The target was a rhodanese domain-containing protein.

Target sequence: MRELADLRAVEDFKAQNPEGLVIDVRSQADYEEGHMEGALHHPEETILTDLADRDKTLPIAVYCNRGIKSRRVAQSLEAAGFSNIYNYTPGLKG

Starting nanobody binder, numbered sequentially along the chain: EVQLVESGGGLVQAGGSLRLSCVASGIEISNAVLAWYRQPPGNERDWVATIFRGLTFYADSVKGRFTVSRDNAKNTLYLQMNSLEPEDTATYYCWDVENDIWGQGTLVTVSS

Modelled complex:
């Protein structure tokens, strides 16, 4: 996967990939308390099922609170054949 | 502790078949993200196939020839390899993606 080191990199990702997805992989409770503007919610437990029918070349950036859970998710997505995965390394609390 | 042990590798003629097994302990595989990777001699590990519940995913190079499956009662992941080619020669590893645990690998050699 590719790393997004800061919020500027996330904005560049969105600008370069208007059809790309930004995905919050935290719990429902965390997502409801606050999330990146425009982010979709797909928890770690369901994301492979939720995205099973999506184009595997679709640009996807994932994030969580500290970049650890989202790195695992990025690995699982790559192991499912997704070729254009980004991880927001700092997370919302880093 | 999670352990994965691969078996079933060996020497096979081109066009042949093998079934690899990966026996897991320390986890229940029914909800795990489990993958097969392979490392050709002198190369990096390449993704082969992944299973998660009822979903299966395959690399293009093996699609239609390889089938990943599991037996939850035996806590075992399988890779059925048909129509083997010399370029399938590699050490095959199973990987518990979420726990980042690898097996020791099992060698598959496909001769022409």
């Amino acid at each position: 996967m590719r790393e997004l080191a800061d919020l500027r990199a996330v904005e560049d990702f969105k600008a370069q990939n208007p059809e790309g997805l930004v995905i919050d992989v935290r719990s429902q409770a965390d997502y409801e308390e606050g999330h990146m503007e425009g982010a979709l919610h797909h928890p770690e437990e369901t994301i492979l099922t939720d995205l099973a029918d999506r184009d595997k070349t679709l640009p996807i950036a994932v994030y969580c609170n500290r970049g650890i859970k989202s790195r695992r998710v990025a690995q699982s997505l790559e192991a499912a054949g997704f070729s254009n995965i980004y991880n927001y390394t700092p997370g919302l609390k880093g | 502790e999670v352990q994965l042990v691969e078996s079933g590798g060996g020497l096979v003629q081109a066009g042949g078949s093998l079934r690899l097994s990966c026996v897991a302990s320390g986890i229940e595989i029914s909800n795990a993200v489990l993958a097969w990777y392979r490392q050709p001699p002198g190369n990096e590990r390449d993704w082969v196939a992944t299973i998660f519940r009822g979903l299966t995913f395959y690399a293009d190079s093996v699609k239609g020839r390889f089938t990943v499956s599991r037996d939850n009662a035996k806590n075992t992941l399988y890779l059925q390899m048909n129509s083997l080619e010399p370029e399938d020669t590699a050490t095959y590893y199973c990987w518990d993606v979420e726990n980042d645990i690898w097996g020791q690998g099992t060698l598959v050699t496909v001769s022409s």

Every structure and binding effect described here was computed rather than measured.

The first mutant changed binder F to N at position 57, in CDR2, and was predicted to grip the target far worse than the starting design. F57 had rested against target K56 and A80, whereas the mutant could not be placed reliably on the target. A small polar amide was probably a poor substitute for the broad nonpolar ring.

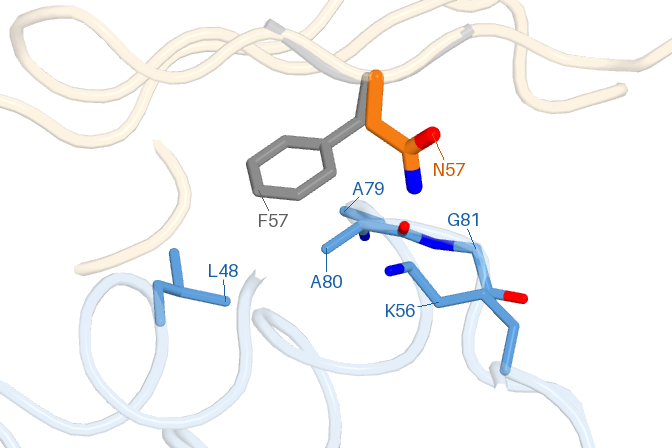
F to N at position 57, overlaid on the earlier pose near target L48, K56, A79, A80 and G81, with the old side chain gray, the new one orange and target residues blue. Here and below, any dashes link polar atoms that lie close in one sampled model; some don't hold up in repeat predictions, and the text doesn't count them.

With F to Y at position 57, the modelled binder appeared to bind much less tightly. Y kept the ring that had met target K56 and A80, yet no dependable complex emerged. This suggested that the site tolerated even one added hydroxyl poorly.

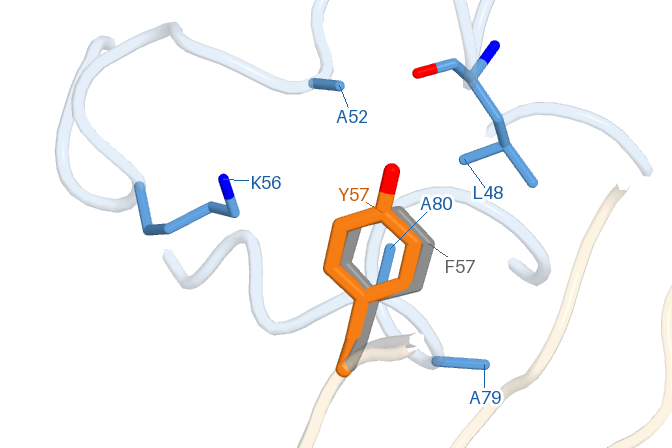
F to Y at position 57, overlaid on the earlier pose near target L48, A52, K56, A79 and A80.

Where F to M at position 57 was combined with E to M at position 98, in CDR3, predicted affinity slipped. The edits removed both the ring beside target K56 and A80 and a negative charge close to target E44. The binding geometry was uncertain, and the two effects could not be separated.

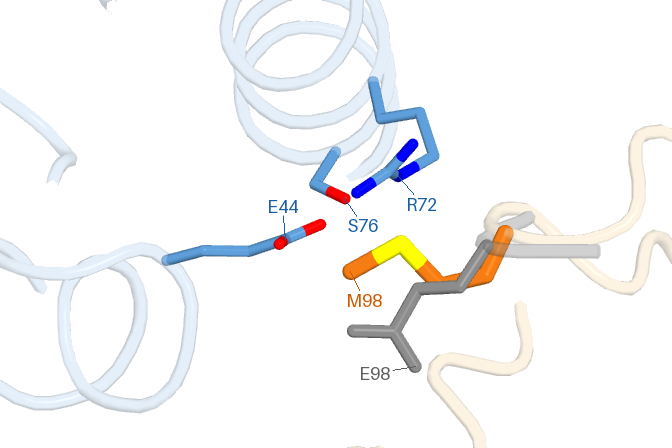
E to M at position 98, with target E44, R72 and S76.

Our calculations indicated that T to F at position 50, in CDR2, strongly disfavored complex formation. T50 had touched target A79 and hydrogen-bonded to its backbone. The mutant had no trustworthy placement, but F lacks a hydroxyl for that bond and may have been too bulky.

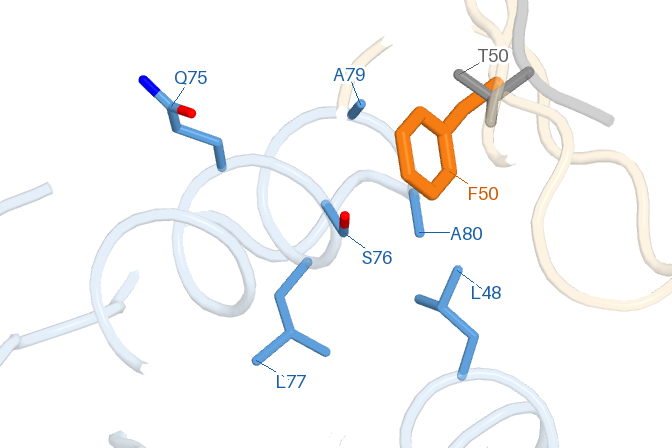
T to F at position 50, overlaid on the earlier pose near target L48, Q75, S76, L77, A79 and A80.

With V to T at position 33, in CDR1, the binder was predicted to grip the target far worse. V33 had leaned on target L48, and the new contacts could not be established. T is close to V in shape, so the likely cost was a hydroxyl replacing a methyl beside a hydrophobic partner.

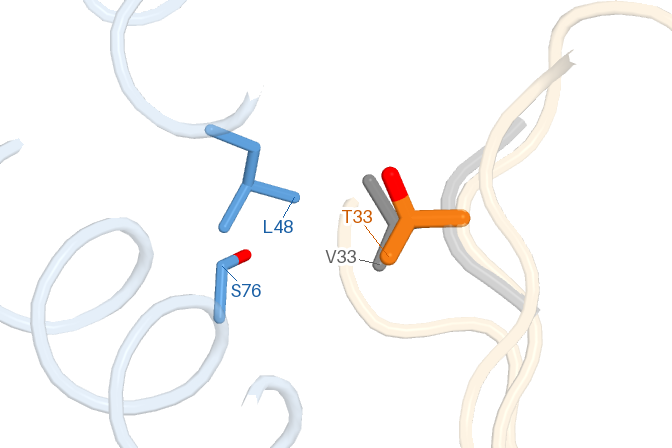
V to T at position 33, with target L48 and S76.

With L to H at position 55, in CDR2, the binder appeared in the calculations to bind much less tightly. L55 had covered target T49 and A52, while the mutant found no convincing orientation. A polar ring presumably suited this helical patch less well than an aliphatic side chain.

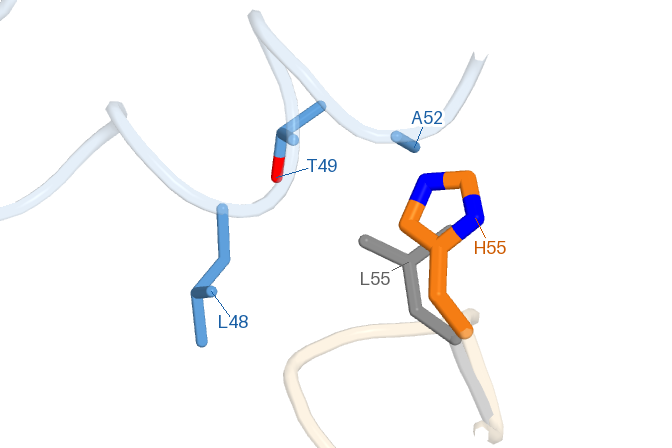
L to H at position 55, overlaid on the earlier pose near target L48, T49 and A52.

Where T to S at position 50 was made, computed affinity fell steeply. S retained a hydroxyl that could in principle bond to the backbone of target A79, but the complex was poorly defined. Taken with the F mutant, this suggested that the size and branched shape of T mattered too.

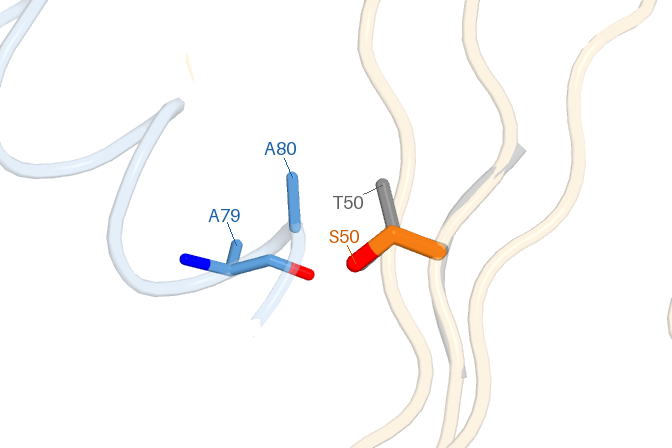
T to S at position 50, overlaid on the earlier pose near target A79 and A80.

Our calculations indicated that F to S at position 57 strongly disfavored binding. No reliable arrangement was found, and S was probably too short and polar to replace the ring against target K56 and A80.

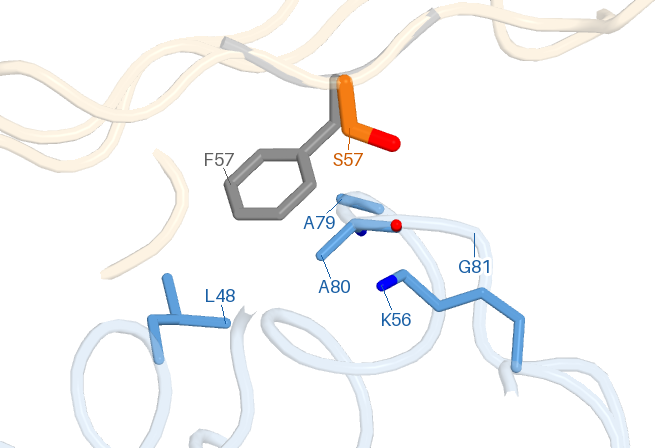
F to S at position 57, overlaid on the earlier pose near target L48, K56, A79, A80 and G81.

With V to T at position 97 and E to P at position 98, the binder was expected to grip the target worse. V97 had contacted target Q75 and S76; T97 kept only S76 and added a hydrogen bond to it. P98 removed the charge near target E44 and just grazed R72. Proline may have constrained CDR3 unfavorably, though neither edit was tested alone.

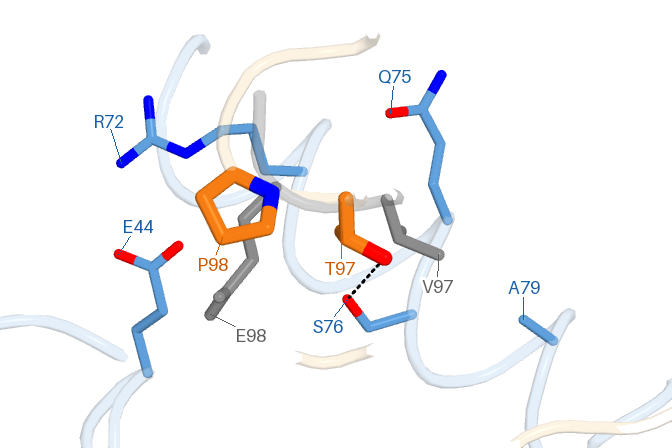
V to T at position 97 and E to P at position 98, with target E44, R72, Q75, S76 and A79.

With F to Y at position 52, in CDR2, and V to E at position 97, the modelled binder appeared to bind far less tightly. F52 had lain against target L48, and V97 against Q75 and S76, but the mutant's placement was unresolved. Burying either the new hydroxyl or the new charge could have been costly. The starting sequence remained the best design so far.

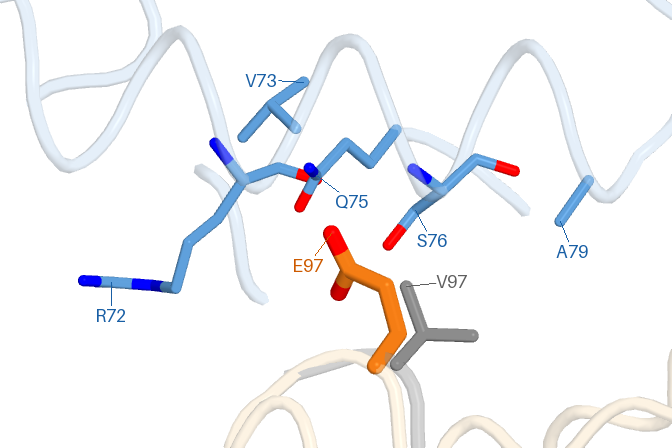
V to E at position 97, overlaid on the earlier pose near target R72, V73, Q75, S76 and A79.

Where G to E at position 54, in CDR2, was combined with E to I at position 98, predicted affinity climbed sharply. Position 54 made no consistent target contact before or after. I98 lightly brushed target E44, R72 and S76, where E98 had brought a like charge close to E44. Relief of that repulsion was a plausible explanation, although the pairing left the credit unassigned. Both edits were carried forward in the best design so far.

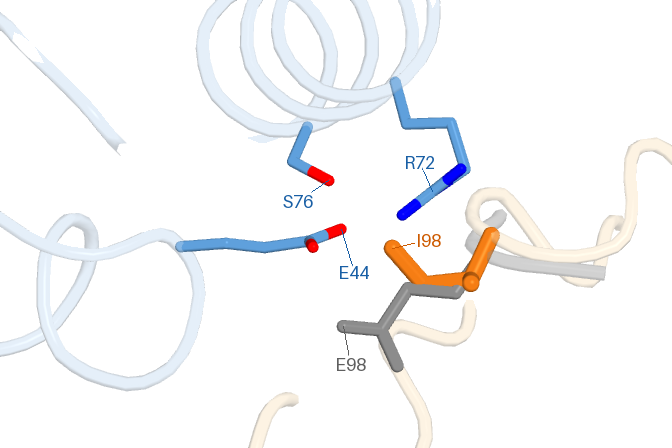
E to I at position 98, with target E44, R72 and S76.

Our calculations indicated that adding V to N at position 97 favored complex formation. In place of the V97 contacts with target Q75 and S76, N97 hydrogen-bonded to S76, and binder V33 also gained contact with S76. A neutral amide seemed to suit this polar stretch of helix. The edit was kept.

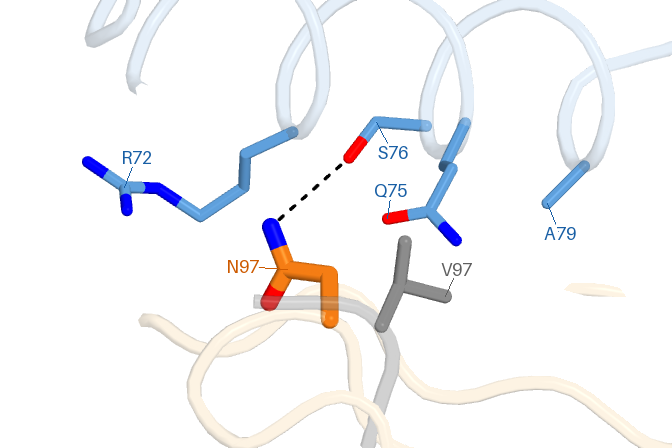
V to N at position 97, with target R72, Q75, S76 and A79.

With T to P at position 56, in CDR2, the binder was predicted to grip the target about as well as the best design so far. Neither residue engaged the target steadily, which may explain the tolerance, although binder L55 lost its contact with target A52. The edit was not kept.

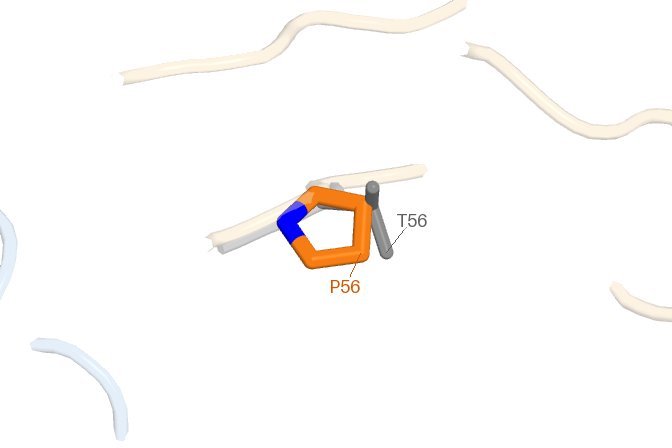
T to P at position 56, with no target residue close enough to be drawn.

With F to Y at position 57, now made in the best design so far, the modelled binder appeared to bind much less tightly. In this design F57 had touched target A52 and A80, but Y57 retained only A80. Binder L55 also lost target T49 and A52, while binder W95 gained S76. Accommodating the hydroxyl may have disturbed the neighboring CDR2 contacts.

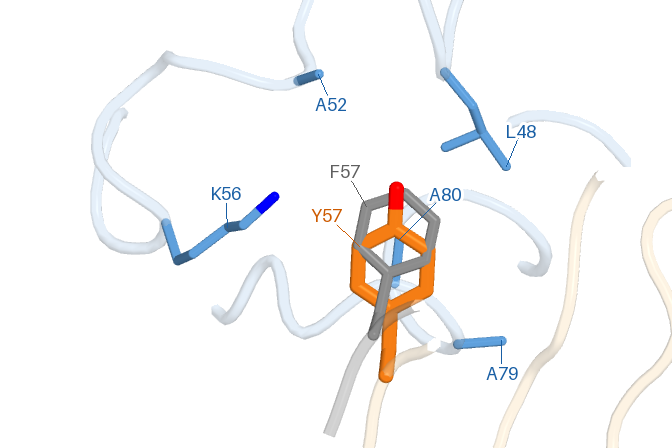
F to Y at position 57, with target L48, A52, K56, A79 and A80.

Where F to A at position 57 was made, predicted affinity dropped sharply. The mutant could not be positioned with any certainty. A lone methyl presumably could not span target A52 and A80 as the ring had, so nonpolar character alone seemed insufficient.

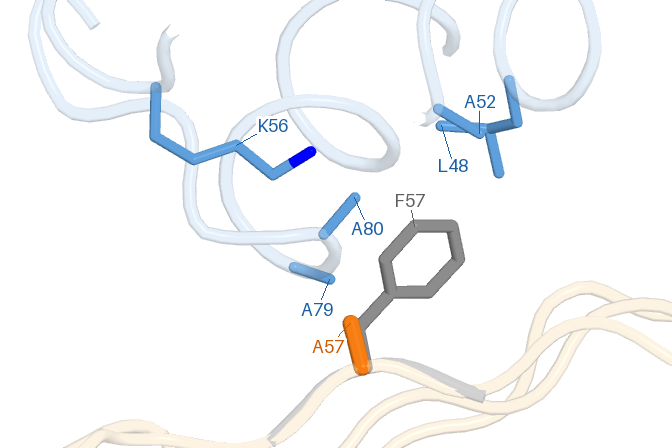
F to A at position 57, overlaid on the earlier pose near target L48, A52, K56, A79 and A80.

Our calculations indicated that I to L at position 98 favored complex formation. I98 had only skimmed target R72, whereas L98 settled against it. Binder N97 traded its hydrogen bond to target S76 for one to the R72 backbone and now rested against S76, which binder V33 no longer touched. Moving the side-chain branch outward may have improved the fit along the long arginine side chain. This mutant became the best design so far.

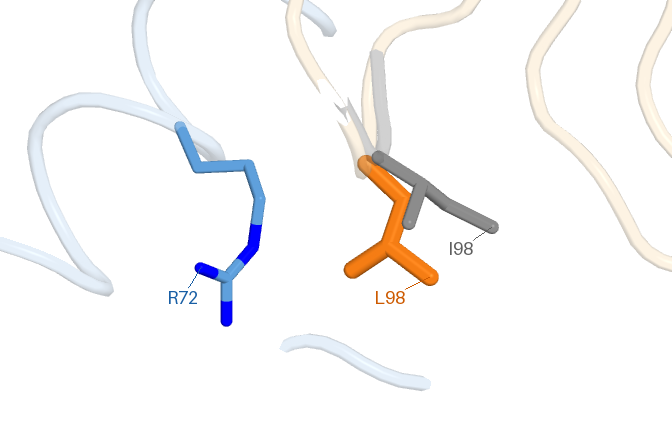
I to L at position 98, with target R72.

With V to L at position 33 and F to W at position 57, the binder was predicted to grip the target worse. Position 33 switched from target L48 to S76, and position 57 from A52 to L48 while keeping A80. Binder L55 lost target T49 and A52, and binder N97 no longer lay against S76. The larger side chains may have shifted the interface, but neither could be blamed individually.

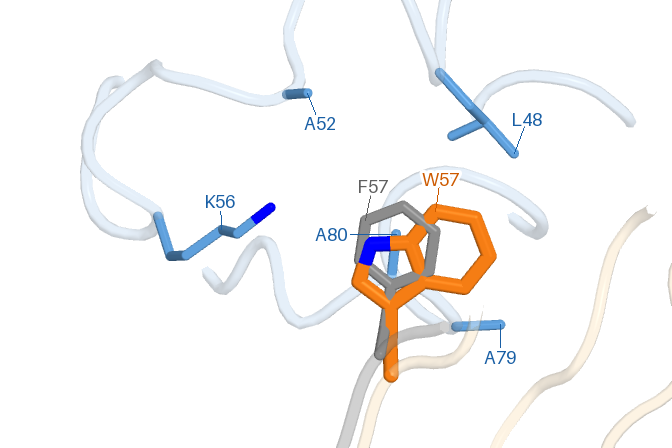
F to W at position 57, with target L48, A52, K56, A79 and A80.

The best design overall carried G to E at position 54, V to N at position 97 and E to L at position 98. It was predicted to bind far better than the start, with a confidently modelled interface.

Final sequence: EVQLVESGGGLVQAGGSLRLSCVASGIEISNAVLAWYRQPPGNERDWVATIFRELTFYADSVKGRFTVSRDNAKNTLYLQMNSLEPEDTATYYCWDNLNDIWGQGTLVTVSS

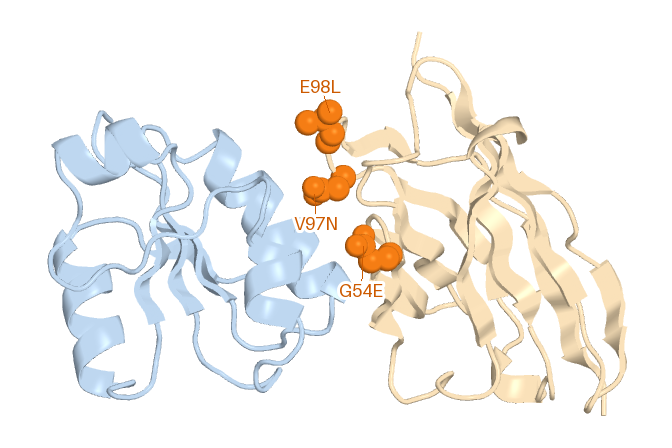
The final complex, with the target pale blue, the binder pale orange and the side chains that differ from the start as orange spheres.

The predictions favored a binder with closely fitted nonpolar side chains: V33 and F52 against target L48, L55 against T49 and A52, and F57 against A52 and A80. Binder W47 and T50 hydrogen-bonded to the backbone of target A79, with W47 also covering A79 to G81, and binder W95 met target Q75; neither W was varied. In CDR3, the predictions favored a neutral amide at position 97, reaching the target's R72 backbone and S76, and an aliphatic L at position 98 against R72 in place of an acid near target E44. They argued against polar replacements at binder positions 33 and 55, against shrinking or enlarging T50, and against replacing F57, since every mutant that did so fared worse.